Student: How does a nanobody grip a site where greasy side chains lie among many acidic ones?

Tutor: It has to cover nonpolar surface while compensating for any water it strips from charged groups. Our target, a lipocalin-like domain-containing protein from Chryseolinea, poses that problem. All structures and binding outcomes here are computed predictions, not measurements.

Student: The target's sequence is MKRILILLLCLACRSLASGQTFNREQIIGTWTCREVAFTEPIEQTPEEMTTVEKTKRGLIGSQFIFQPNGLFLVRLPASAPTEFKELESMNNKMWHIKAKERMVFVGSLDDDLMIINVRSTNGYYYFHIQDSPLALRMERNR

The starting nanobody is QVQLVESGGGLVQAEGSLRLSCLVSGDVFSLYSMGWYRQAPGKQREFVARISAFGFTKYADSVRGRFTISKDNSKKTLYLQMGSLQPEDTAVYYCRLRRRRDYWGQGTQVTVSS

Numbering is sequential along each chain, with no antibody scheme. Mutations are always in the nanobody, and their contact partners are in the target. Each design builds on the template, the best so far.

What does S52D+R100K do? S52 in CDR2 touches S132, while R100 in CDR3 makes a salt bridge to D112 and a hydrogen bond to the L109 backbone.

Tutor: The pair is predicted to stabilize the complex, and both mutations enter the template. K100 keeps the backbone bond but loses the bridge, while D52 adds a hydrogen bond to S132. That bond may help, though neither mutation is tested alone.

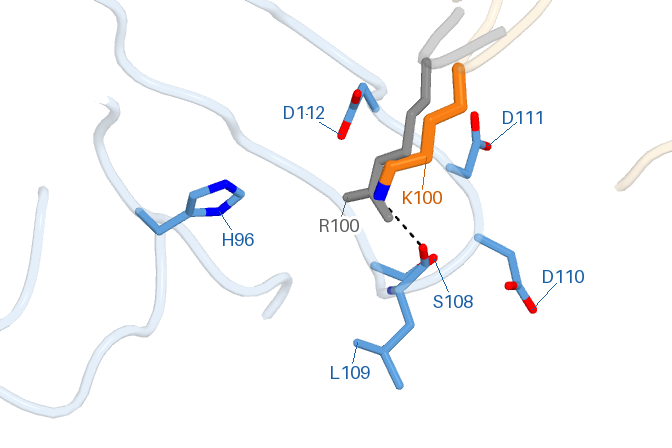
R100K near target L109 and D112, with the old side chain gray, the new one orange and target residues blue. These views use one predicted model apiece and draw its polar contacts as dashes; the text goes by what most predictions agree on, which may be fewer bonds.

Student: And V28S+T57R? V28 in CDR1 rests against L113, and T57 in CDR2 hydrogen-bonds to E48.

Tutor: Predicted binding hardly changes, so the template stays. S28 only grazes S89 and L113, while R57 keeps a backbone hydrogen bond with E48 and forms a salt bridge to it. The gain and loss may cancel.

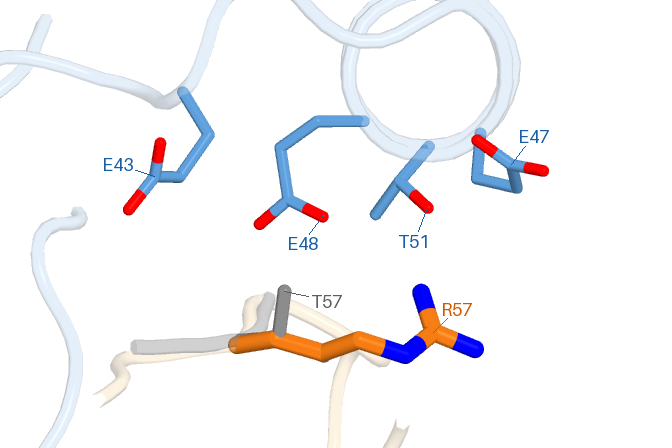
T57R beside target E47, E48 and T51.

Student: What about R99L+K100Y? R99 pairs with D111, and K100 touches D112 and bonds to the L109 backbone.

Tutor: This is expected to be a weaker binder. L99 still meets D111 and Y100 lies against D110 and D112, but the salt bridge and backbone bond vanish. This acidic loop probably prefers positive partners.

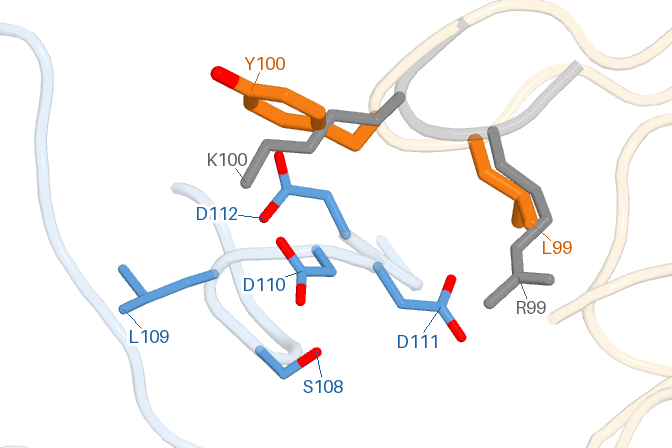
R99L+K100Y at the target's L109 to D112 stretch.

Student: In L31H+R99K, the original leucine, in CDR1, nestles against L87, M90 and L113, and the arginine bridges to D111. What happens?

Tutor: Predicted stability is about the same, and neither mutation is kept. K99 preserves the bridge. H31 leaves L87 and M90 but retains L113 and hydrogen-bonds to S89, while the binder's Y59 gains a backbone hydrogen bond with E43. These bonds may offset the lost packing.

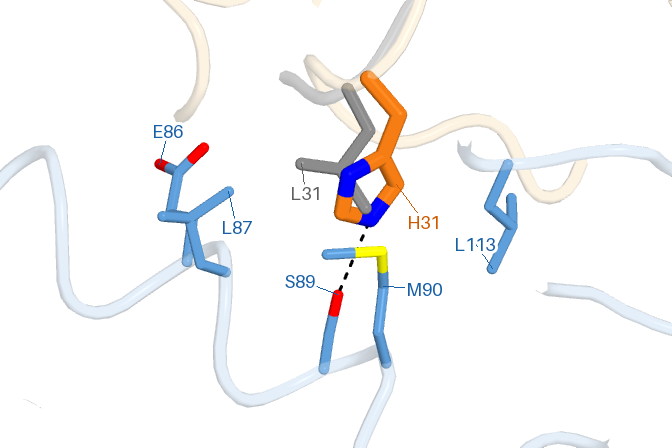
L31H among target L87, S89, M90 and L113.

Student: How does R50D+T57Y fare? R50 in CDR2 forms a salt bridge with E40, and T57 bonds to E48.

Tutor: It is predicted to destabilize the complex. Y57 touches E47 and E48 and hydrogen-bonds to T45, but D50 has no lasting partner. Reversing the charge that faced E40 is the likely cost.

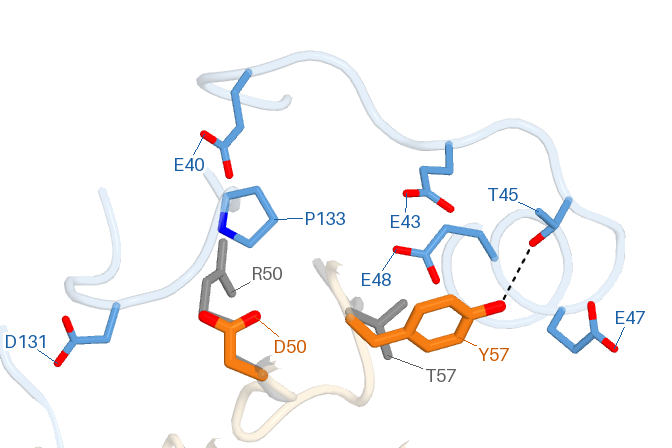
R50D+T57Y with target E40, T45, E47 and E48.

Student: And R99Y+K100Y, replacing the residues that hold D111 and the L109 backbone?

Tutor: Expect a weaker binder than the template. Y99 lies against D112 and I115, and Y100 meets F105 and D112 and hydrogen-bonds to the target's K98. These contacts apparently cannot replace two positive charges beside an acidic loop.

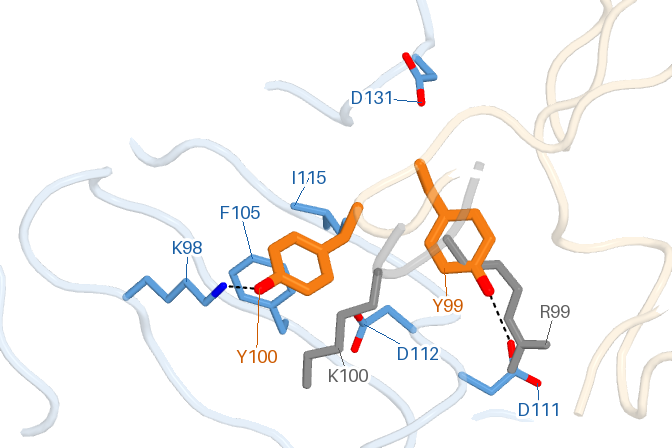
R99Y+K100Y near target K98, F105, D112 and I115, with the old binder laid onto the new pose.

Student: What of Y32F+F56V? Y32 in CDR1 only brushes D111, whereas F56 in CDR2 sits among F38, I42, E48, T51, V52, T55, P133 and L134.

Tutor: This design is predicted to destabilize the complex severely. V56 reaches only F38 and P133, F32 has no persistent contact, and the binder's K100 loses its bond to L109. Valine probably leaves much of the ring's pocket empty, though Y32F may contribute.

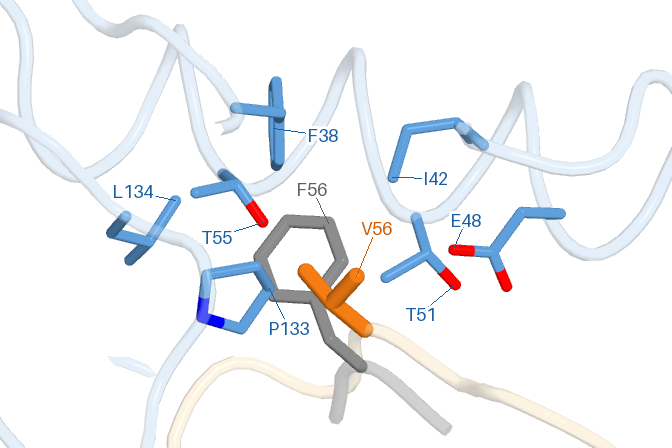
F56V among target F38, I42, T55, P133 and L134.

Student: F56I+T57P changes the same pocket residue, plus the threonine bonded to E48. How does it compare?

Tutor: It is expected to bind more weakly than the template. I56 retains only F38, P133 and L134, and P57 touches E48 without hydrogen bonds. Both could hurt: isoleucine is smaller than phenylalanine, and proline has neither a hydroxyl nor a backbone NH.

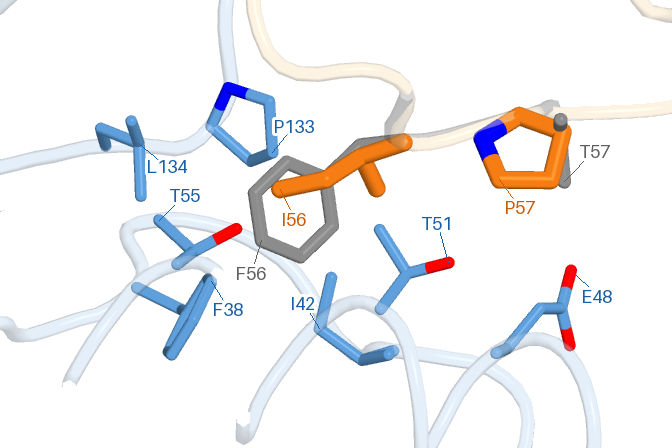
F56I+T57P with target F38, E48, P133 and L134.

Student: And V28G+D102S? V28 touches L113, while D102 in CDR3 has no regular partner.

Tutor: The predicted complex is about as stable as before, so the template stands. Neither new residue holds on to the target, but the binder's Y32 now meets L113. Valine's contact seems minor or replaceable.

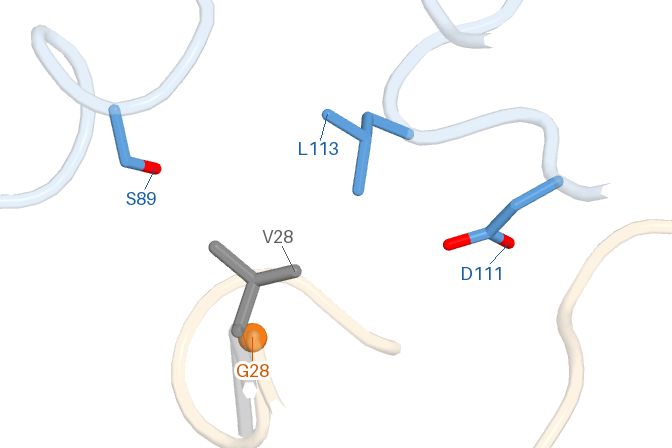
V28G near target S89 and L113.

Student: What does S30D+Y59I do? S30 in CDR1 hydrogen-bonds to E86, and Y59 in CDR2 skims E43.

Tutor: Together they are predicted to destabilize the complex. I59 remains marginal, while D30 loses the hydrogen bond and puts its negative charge beside E86. Repulsion is a plausible cause.

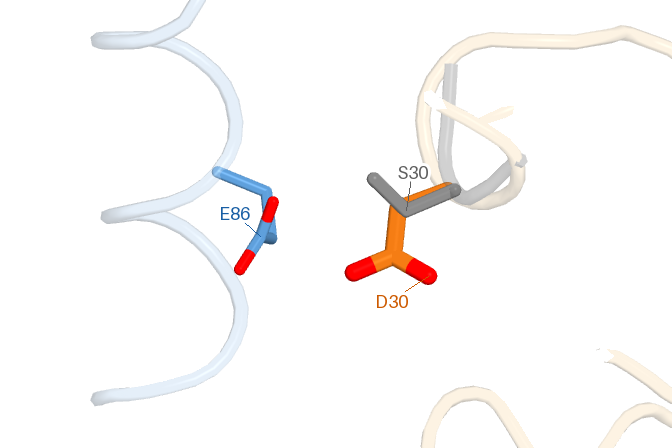
S30D beside target E86.

Student: How about L31N+S33A, both in CDR1? L31 contacts L87, M90 and L113, and S33 just reaches D131.

Tutor: A weaker binder is expected. A33 stays at the fringe of D131, and N31 keeps L113 but trades L87 and M90 for a hydrogen bond to S89. Lost packing may matter, yet the histidine design makes the same trade without a net penalty, so these contacts alone don't explain it.

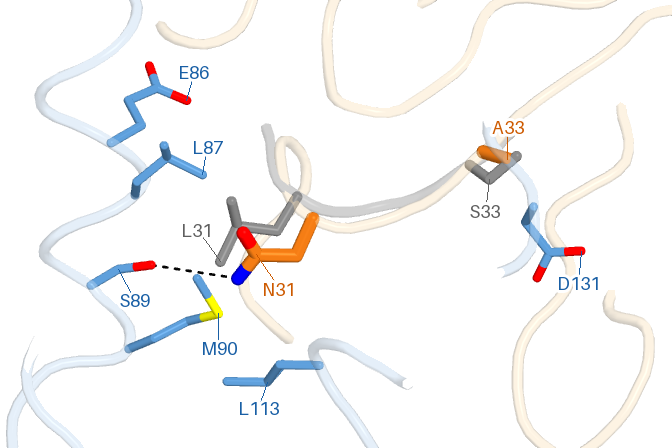
L31N+S33A with target L87, S89, M90, L113 and D131.

Student: And F54I+G55R in CDR2? F54 lies against the target's L59, F84, L87 and L134, while G55 scarcely meets E48 and T51.

Tutor: The prediction is a less stable complex. I54 keeps F84 and L134 and adds T55, but loses L59 and L87. R55 finds no salt bridge. The ring probably spans this nonpolar patch better, although replacing a flexible glycine could also strain the loop.

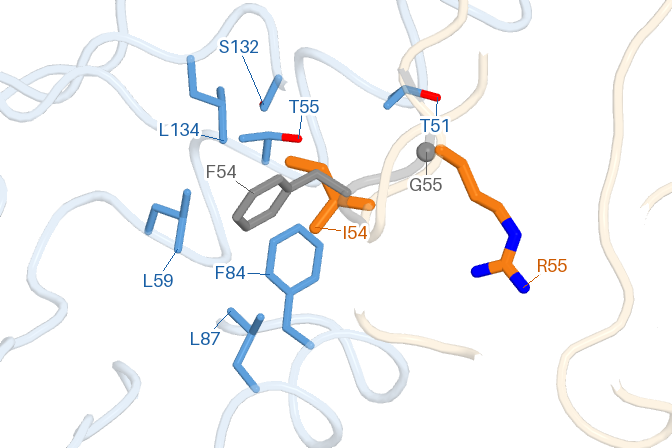
F54I+G55R near target T55, L59, F84, L87 and L134.

Student: What happens with L31I+R98Y? L31 has its L87, M90 and L113 contacts, and R98 in CDR3 lightly touches D131.

Tutor: This pair is expected to weaken binding. I31 meets E86 and L113 but misses L87 and M90, and Y98 finds no consistent partner. Isoleucine's branching may fit poorly, or losing a positive charge near D131 may cost something.

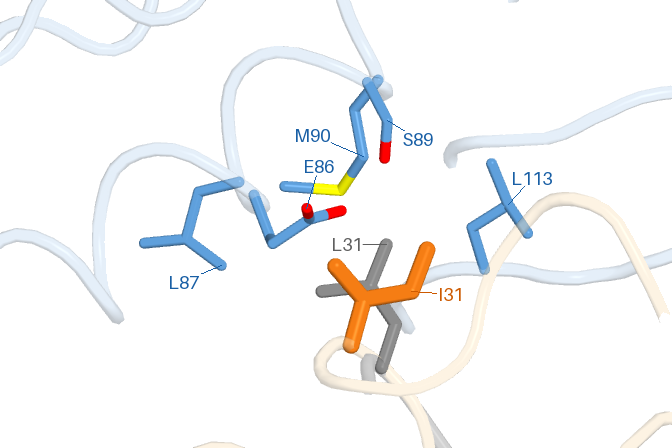
L31I among target E86, L87, M90 and L113.

Student: And D52R+K100R? D52 hydrogen-bonds to S132, and K100 to the L109 backbone.

Tutor: Expected binding is essentially unchanged, and the template stays. R100 keeps its backbone bond and restores the D112 bridge. R52 gives up S132 and pairs with E40, which the binder's R50 releases. The interactions seem to be redistributed with little net gain.

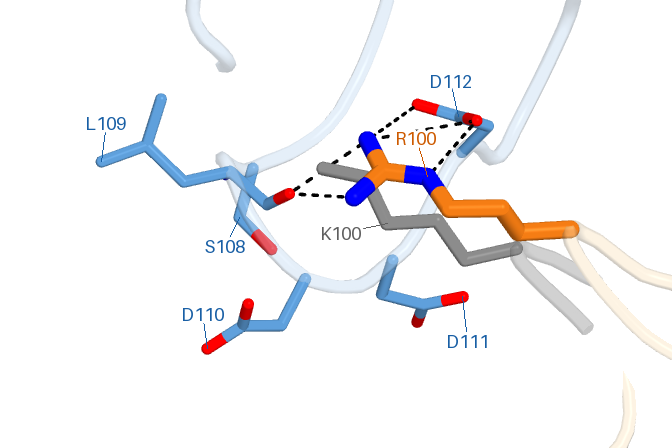
K100R beside target L109, D110 and D112.

Student: What about V28Y+A53M? V28 leans on L113, and A53 in CDR2 makes no sustained contact.

Tutor: This is predicted to stabilize the complex, and it becomes the template. Y28 keeps L113, extends to S89 and K93, and hydrogen-bonds to K93. M53 only brushes L87, M90 and I129. Tyrosine's reach and hydroxyl offer a plausible explanation, but the two contributions aren't separated.

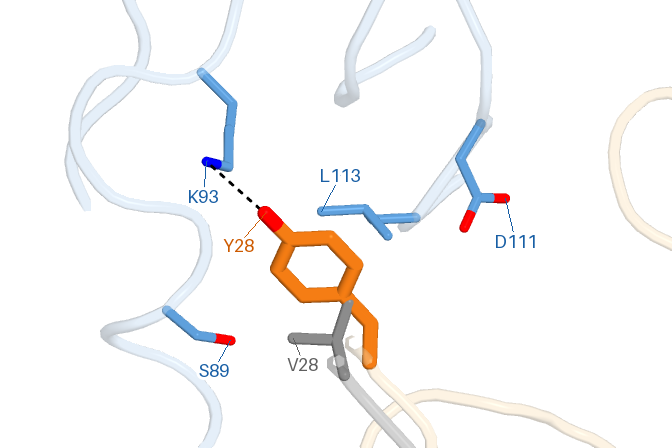
V28Y with target S89, K93 and L113.

Student: Which design is best overall?

Tutor: The one carrying V28Y+S52D+A53M+R100K. It is expected to be a much stronger binder than the start, and its interface is modelled with confidence.

Its sequence is QVQLVESGGGLVQAEGSLRLSCLVSGDYFSLYSMGWYRQAPGKQREFVARIDMFGFTKYADSVRGRFTISKDNSKKTLYLQMGSLQPEDTAVYYCRLRRKRDYWGQGTQVTVSS

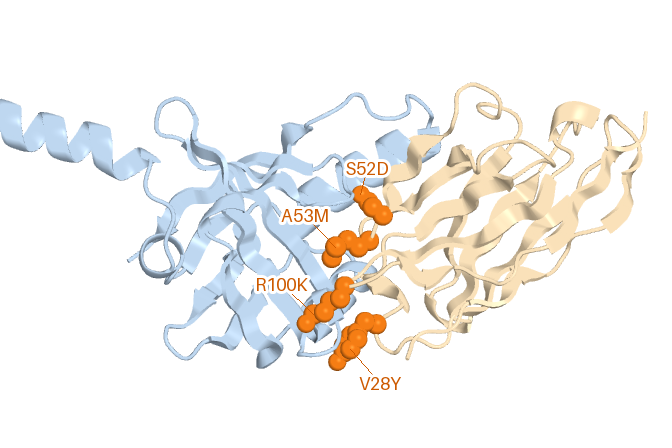
The whole final complex, with the target pale blue, the binder pale orange and side chains that differ from the start as orange spheres.

Student: So what does this target want from a binder?

Tutor: The predictions favor a nonpolar center with polar and positive residues around it, though paired mutations make each position's role an inference. The binder's F54 and F56 supply large rings for the greasy patches. L31 covers the target's L87, M90 and L113, and Y28 extends that coverage toward K93.

Around them, the binder's S30, D52 and T57 hydrogen-bond to E86, S132 and E48, respectively. Its R50 and K58 pair with E40, framework R64 with E43, and R98 with D131. At 99 and 100, either arginine or lysine appears to suit the target's D110 to D112 loop.

The predictions argue against shrinking the two phenylalanines, placing an acid beside E86 or E40, or exchanging CDR3's positive residues for leucine or tyrosine, even when new contacts appear.